Side-chain changes in a nanobody against a cobalamin-binding domain

The starting design is a 119-residue nanobody: EVQLLESGGGEVQPGGSLRLSCAASGFTIDDYITSWYRQAPGKQREWVSHIGKSGNIRYAESVKGRFTISRDNAKNTLYLQMSSLRAEDTAVYYCARADFTDSDITLVWGQGTLVTVKP

It sits against helices and loops of its target, the cobalamin-binding domain of a Flavobacteriaceae methylmalonyl-CoA mutase: MYNKEIKDDASLKKAQELADIFAEQEGRRPRIMIAEMGKASHDHGTKILATGFADVGFDVDIGSLFQTAKEVAKQAIENDVHVLGISVQIIDYKTLVPQIIEELKKYGCDYIMVIVCGVIPKQDYPFLLNVGTTCIFDPDTKISDTAIEILEILIE

Folding the sequences together gives this model.
């Protein structure tokens, strides 16, 4: 699904530079949790996402299969992640994403950046952005480009 | 037994400052996410700030730049330094510890300390 990063890519080098800047400002590496619910096993795309963000210099957490919205929010909060990436390949994202964001709000943790990763019909973009999703990334987007966009927001 | 004991509340003029303390007993403060919440009369309790286990700090937008959270691990105490206080900051302030179960988050609360910003 997601494209594997090329180590000499200029976009990857830029993302790594931003991750280092963020880490210097924050005092730790940028940390992302990838939530993949409703699947019997983690797929190839999840492994590529995890490896891609790790190559940029993120600390990466992967959620357990079949997590509920409360369990996803709990893990994100407990691990104090900067970013929660919701993989939407099989799940009902129009129900689940708002539920996760509402759980984060309960505990004052809606500062955690929520992104949606997957193939999303363009007609659903306004809904997802309105409920609190920061960015929506499709599988054709390079992970390094995604990371640059995320990091530029986090650094501000 | 687990206890959180807030102190430092009182009356203050607009623009004034107060320092709240939360003495923790029965647990080590930096083993948990610890936080400040507040509840104004007739309103729901709202999150103000927290400090994570690793020392990561976050603020509600309404207090950013005016309030500073900190902890002293040797004294096992959480602090909230409040400055540039406004009438809308009047509330009972609570400290809380986040407890994580298998599927949920629960908060262990202190008794609260009242902050009144007089006109």
């Amino acid at each position: 699904m997601y494209n594997k990063e090329i180590k000499d890519d200029a976009s990857l080098k830029k993302a790594q530079e931003l991750a280092d800047i963020f880490a210097e400002q924050e005092g730790r590496r940028p940390r992302i949790m990838i939530a993949e619910m409703g699947k019997a096993s983690h797929d190839h795309g999840t492994k590529i996402l995890a490896t891609g963000f790790a190559d940029v210099g993120f600390d990466v957490d992967i959620g357990s299969l079949f997590q509920t919205a409360k369990e996803v929010a709990k893990q994100a909060i407990e691990n104090d992640v900067h970013v929660l990436g919701i993989s939407v390949q099989i799940i009902d994202y129009k129900t689940l994403v708002p539920q996760i964001i509402e759980e984060l709000k309960k505990y004052g943790c809606d500062y955690i950046m929520v992104i949606v990763c997957g193939v999303i019909p363009k007609q659903d973009y306004p809904f997802l952005l309105n409920v609190g999703t920061t960015c929506i990334f499709d599988p054709d987007t390079k992970i390094s480009d995604t990371a640059i966009e995320i990091l530029e927001i986090l650094i501000e | 037994e687990v206890q959180l004991l807030e102190s430092g509340g009182g009356e203050v003029q607009p623009g004034g400052s107060l320092r709240l303390s939360c003495a923790a007993s029965g647990f080590t403060i930096d083993d948990y996410i610890t936080s400040w919440y507040r509840q104004a009369p007739g309103k729901q309790r709202e999150w103000v700030s927290h400090i994570g286990k690793s020392g990561n700090i976050r603020y509600a937008e309404s207090v950013k730049g005016r309030f500073t959270i900190s902890r002293d691990n040797a004294k096992n105490t959480l602090y909230l330094q409040m400055s540039s206080l406004r009438a809308e900051d009047t509330a009972v302030y609570y400290c809380a510890r986040a407890d994580f179960t298998d599927s949920d988050i629960t908060l262990v609360w202190g008794q609260g300390t009242l902050v009144t910003v007089k006109p």

All structures and binding outcomes here are computed, not measured. Numbering runs sequentially along each chain, not by an antibody scheme, and every change is to the binder.

In the binder's CDR3 loop, Phe100 lies against target Lys74, Ile77 and Glu78, Ile105 against target Lys74, Ile77 and Tyr107, and Leu107 against that same tyrosine. In CDR2, His50 and Arg58 meet target Tyr111, while Asn56 reaches target Arg28 and Asp80. CDR1's Ile33 touches target Ile77, and framework Trp47 covers target Tyr107, Gly108 and Tyr111. This design is the first reference, the best so far, on which changes are made and judged.

What does T101D do to binding strength? Predicted strength is essentially unaffected, so the reference stays. Binder Thr101 and Asp101 both make a backbone hydrogen bond to target Lys74, which may explain why the side chain matters little.

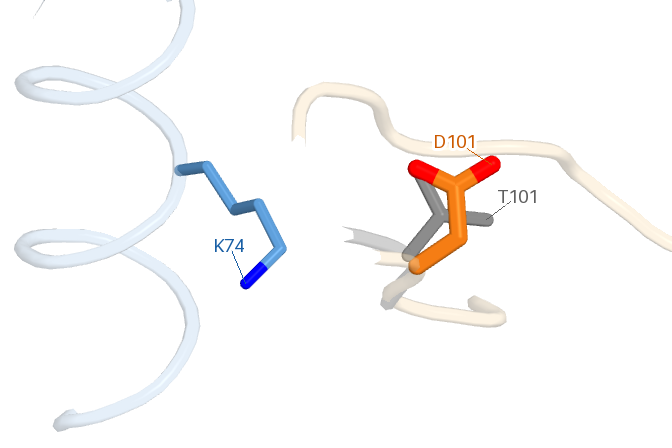
T101D beside target Lys74, with the old side chain gray, the new one orange and target residues blue. Throughout, dashed lines are the polar contacts of just the one model drawn; the text counts only contacts that most of the models share.

Does H50E reduce affinity? Yes, predicted affinity seems to decrease. Binder His50 rests against target Tyr111 and hydrogen-bonds to it, whereas the glutamate design cannot be placed reliably. A flexible, charged side chain probably substitutes poorly for the ring.

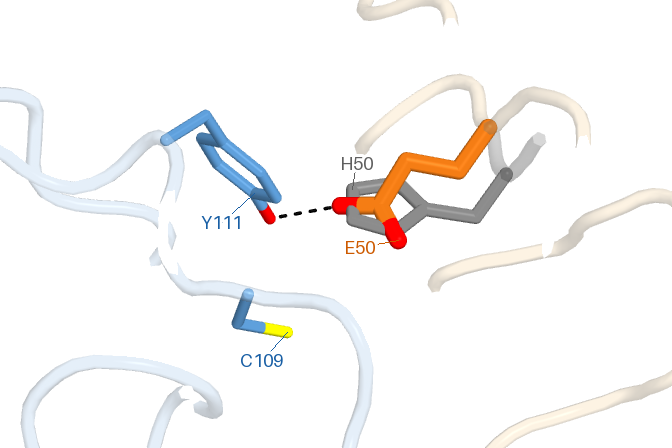
H50E with target Cys109 and Tyr111.

Following R58M+I105V, how does the binder compare with the reference? It is predicted to bind worse. Binder Arg58 loses its charge beside target Tyr111, and Ile105, nestled among target Lys74, Ile77 and Tyr107, becomes shorter. Either could be responsible, and the new geometry is uncertain.

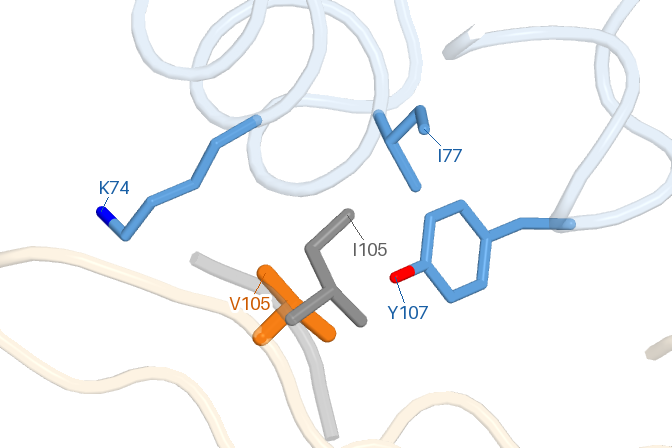
I105V, laid onto the earlier design's pose, with target Lys74, Ile77 and Tyr107.

Is the K53R version a better binder than the reference? No, they are predicted to be on par, and Lys53 stays. Binder Lys53 only grazes target Glu78, while arginine hydrogen-bonds to that residue's backbone. Binder Ser54 also gains a hydrogen bond to target Asp80, so extra bonds need not improve a design.

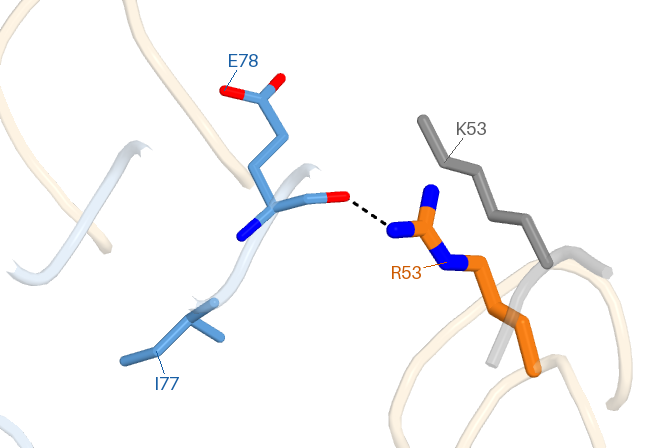
K53R with target Ile77 and Glu78.

Is S103T+I105L an upgrade? No, a predicted downgrade. Binder Ser103 only skims target Lys70, Glu71 and Lys74, whereas Ile105 fits closely against the helices. Leucine's different branching might spoil that fit, but no dependable structure shows it, and threonine may contribute.

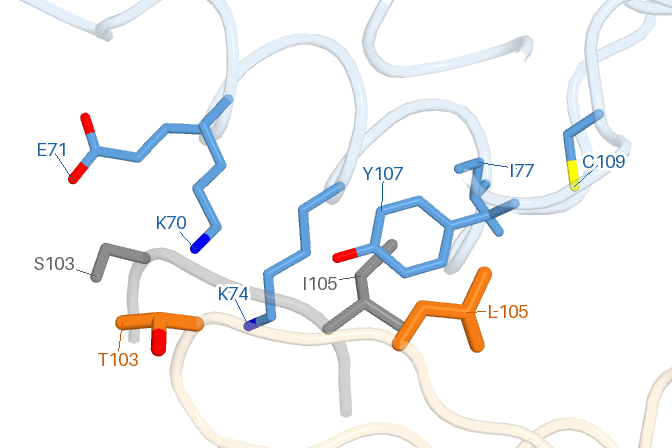
S103T+I105L with target Lys70, Glu71, Lys74, Ile77 and Tyr107.

Does K53Y+I105D compromise binding? Yes, modelled binding is compromised. The design's placement is unclear, but aspartate brings a charge where binder Ile105 meets target Ile77 and Tyr107. Shielding a charge from water is a plausible cost, though the tyrosine's effect cannot be separated.

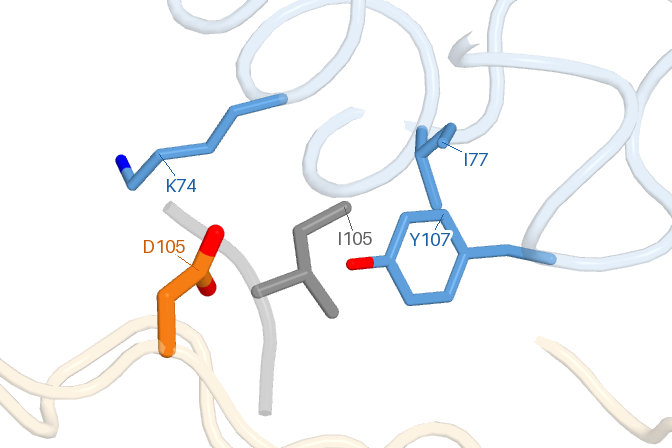
I105D, laid onto the earlier design's pose, with target Lys74, Ile77 and Tyr107.

What is the impact of F100H+S103R on binding strength? Computed strength decreases. Histidine is smaller and more polar than binder Phe100 and may cover target Ile77 less well, while arginine adds bulk near target Glu71 and Lys74. Without a trustworthy structure, both explanations remain open.

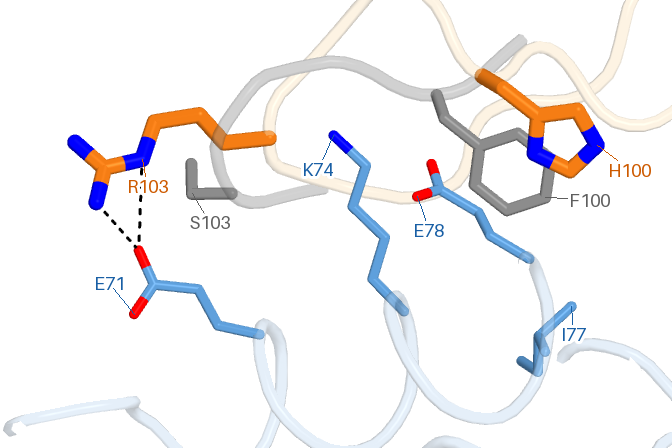
F100H+S103R with target Glu71, Lys74, Ile77 and Glu78.

Does I33V+H50I reduce affinity? Yes, modelled affinity seems to fall. Valine shortens the binder side chain touching target Ile77, and isoleucine cannot reproduce binder His50's hydrogen bond to target Tyr111. The arrangement is unresolved, but the result fits a preference for a ring at position 50 without proving it.

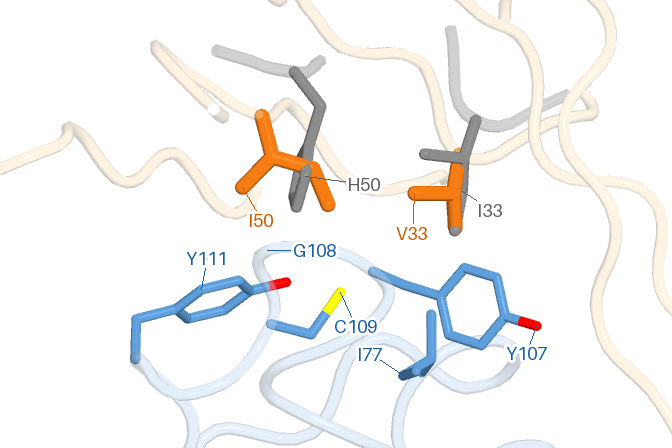
I33V+H50I with target Ile77, Tyr107 and Tyr111.

After H50W+R58Y, how does the binder compare? It is expected to bind comparably, and the reference stays. Both binder positions border target Tyr111 in the reference, so aromatic replacements might preserve that contact, or one change might offset the other. The modelled complex is too uncertain to decide.

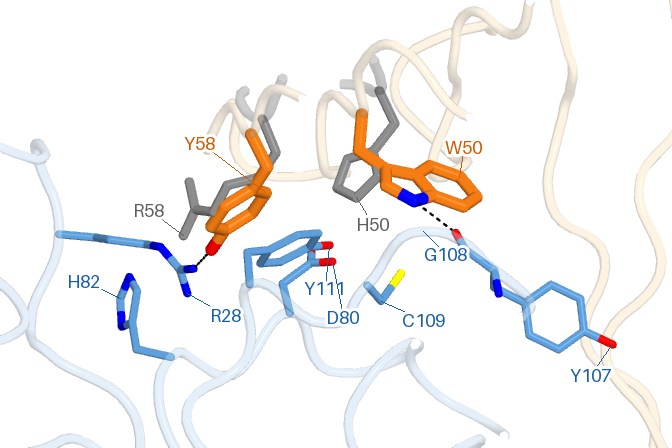
H50W+R58Y with target residues including Asp80, Tyr107 and Tyr111.

Does S54R make a better binder than the reference? No, the prediction is a poorer one. Binder Ser54 brushes target Asp80, and arginine could in principle pair with that acid. This design finds no well-defined placement, however, so contacts do not explain the loss.

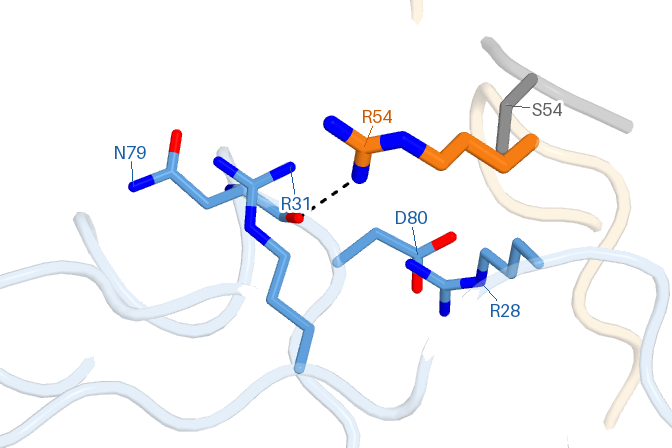
S54R with target Arg28, Arg31, Asn79 and Asp80.

Is N56Q an upgrade? No, more of a predicted sidegrade, and it is not kept. Binder Asn56 lies against target Arg28 and hydrogen-bonds to target Asp80, whereas the longer glutamine only skims target Glu26 and Arg28. A new hydrogen bond from binder Ser54 to target Asp80 may compensate.

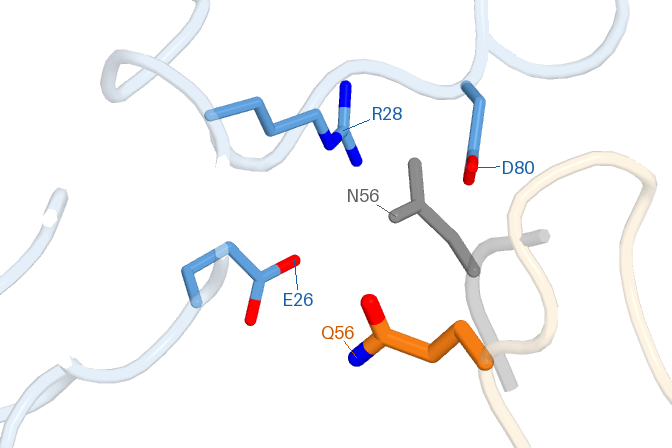
N56Q with target Glu26, Arg28 and Asp80.

Does N56W+F100Y compromise binding? Yes, predicted binding suffers. Tryptophan may be too bulky to replace binder Asn56 beside target Arg28 and Asp80, and tyrosine adds a hydroxyl to the ring covering target Ile77. No reliable geometry emerges, and neither change can be singled out.

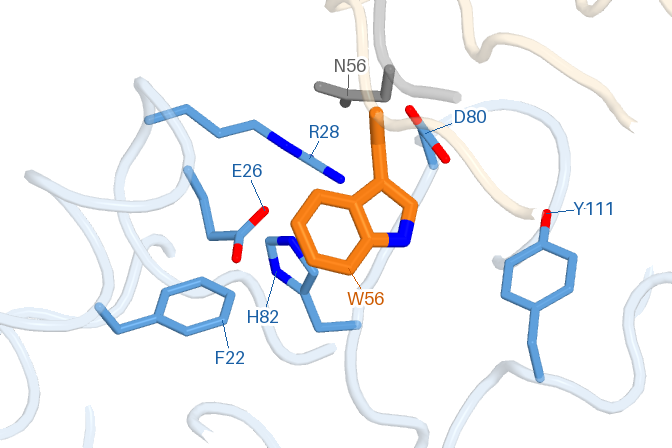
N56W with target residues including Arg28, Asp80 and Tyr111.

How does F100P+I105L affect binding strength? Predicted strength decreases. Proline removes the binder's aromatic contact with target Lys74, Ile77 and Glu78 and constrains the backbone, though the resulting structure is uncertain. I105L appears again in a poorer design, but again with a partner that could be responsible.

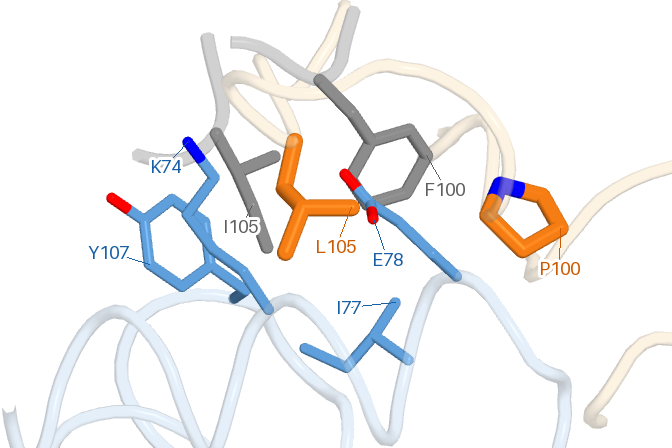
F100P+I105L with target Lys74, Ile77, Glu78 and Tyr107.

Does G52R reduce affinity? No, predicted affinity seems to increase greatly, and this design becomes the reference. Binder Gly52 has no side chain and no consistent target contact. Arginine lies against target Asp80, forms a salt bridge with it, and hydrogen-bonds to target Tyr111 and the backbone of target Ile77. Its long reach and charged tip, rich in hydrogen-bond donors, appear to tie the helix and loop patches together.

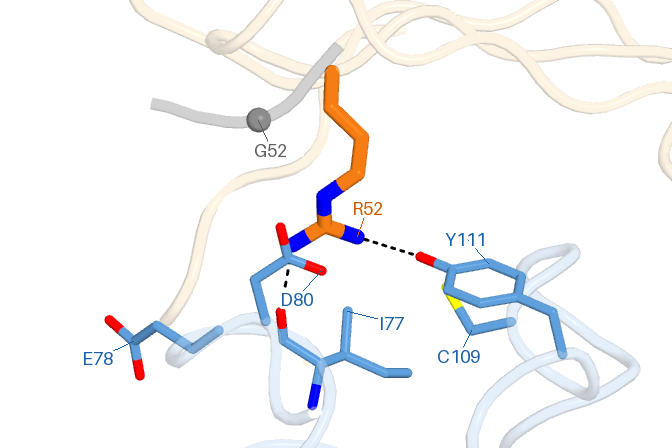
G52R with target Ile77, Glu78, Asp80 and Tyr111.

Following R52M, how does the binder compare with the new reference? It is predicted to bind worse, so Arg52 stays. Methionine still touches target Asp80 but loses the salt bridge and hydrogen bonds. This suggests that arginine's polar tip supplies something that filling the space does not.

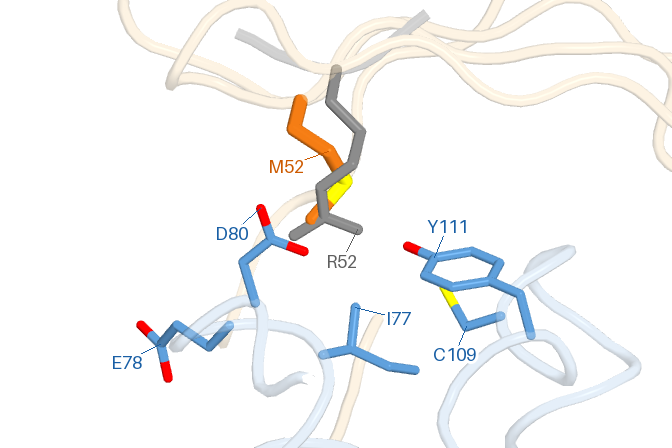
R52M with target Ile77, Glu78, Asp80 and Tyr111.

Is the S54R+R58H version better than the reference? Yes, it is the better binder by prediction and becomes the reference. Binder Ser54 has no lasting contact here, whereas Arg54 forms a salt bridge with target Asp80 and lies against target Arg28 despite their like charges. Binder His58 keeps the contact with target Tyr111, and binder Asn56 gains a hydrogen bond to target Asp80. Since S54R alone fares worse on the starting design, it may need Arg52 or His58, or His58 may supply the gain.

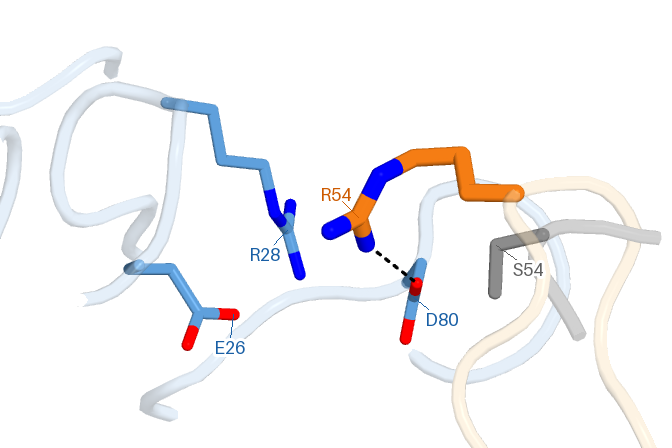
S54R with target Glu26, Arg28 and Asp80.

Is L107H an upgrade? No, a computed sidegrade, so leucine stays. Either side chain rests against target Tyr107, suggesting some tolerance there. Binder Asn56 loses its hydrogen bond to target Asp80 at no evident cost.

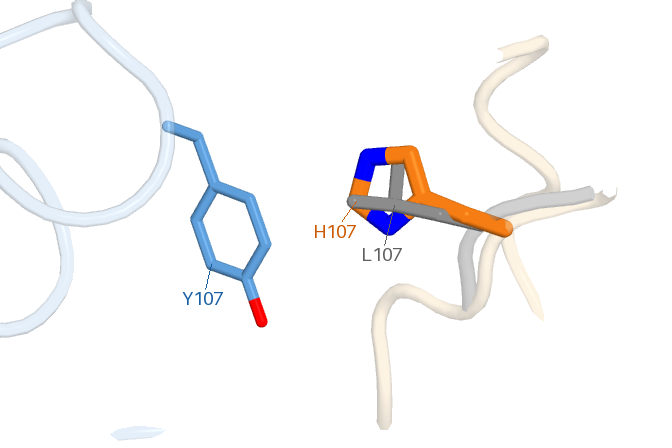
L107H with target Tyr107.

The best design overall carries G52R+S54R+R58H, has a confidently modelled interface and is predicted to bind far better than the start: EVQLLESGGGEVQPGGSLRLSCAASGFTIDDYITSWYRQAPGKQREWVSHIRKRGNIHYAESVKGRFTISRDNAKNTLYLQMSSLRAEDTAVYYCARADFTDSDITLVWGQGTLVTVKP

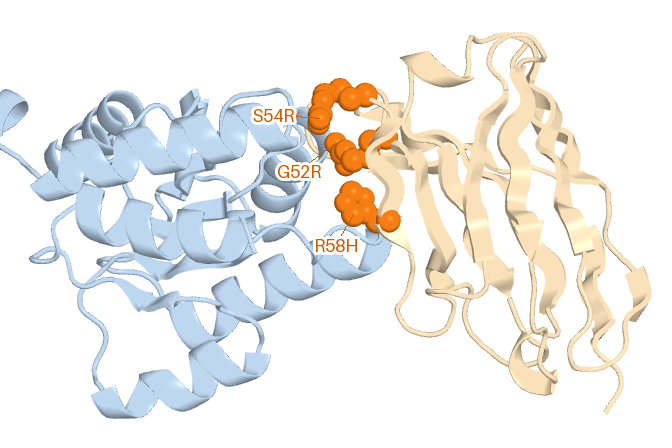
The final complex, with the target pale blue, the binder pale orange and the side chains changed by G52R+S54R+R58H as orange spheres.

The predictions favor, above all, arginine at binder position 52, reaching target Asp80, Tyr111 and the Ile77 backbone. With it in place, they favor binder Arg54 and His58 as a pair. They also favor keeping hydrophobic Phe100 and Ile105 against the target helices, although those positions are only ever changed alongside others. A ring seems to suit binder position 50, where the final histidine touches target Tyr111 and hydrogen-bonds to the backbone of target Tyr107. Binder positions 53, 56, 101 and 107 tolerate the single changes tried.

The predictions argue against glycine or methionine at binder position 52, glutamate at 50 and Arg54 on its own, and more tentatively against shortening, reshaping or charging Ile105. The favored binder covers the surface around target Ile77 and Tyr107 with close-fitting hydrophobic side chains and offers a well-placed positive charge to target Asp80.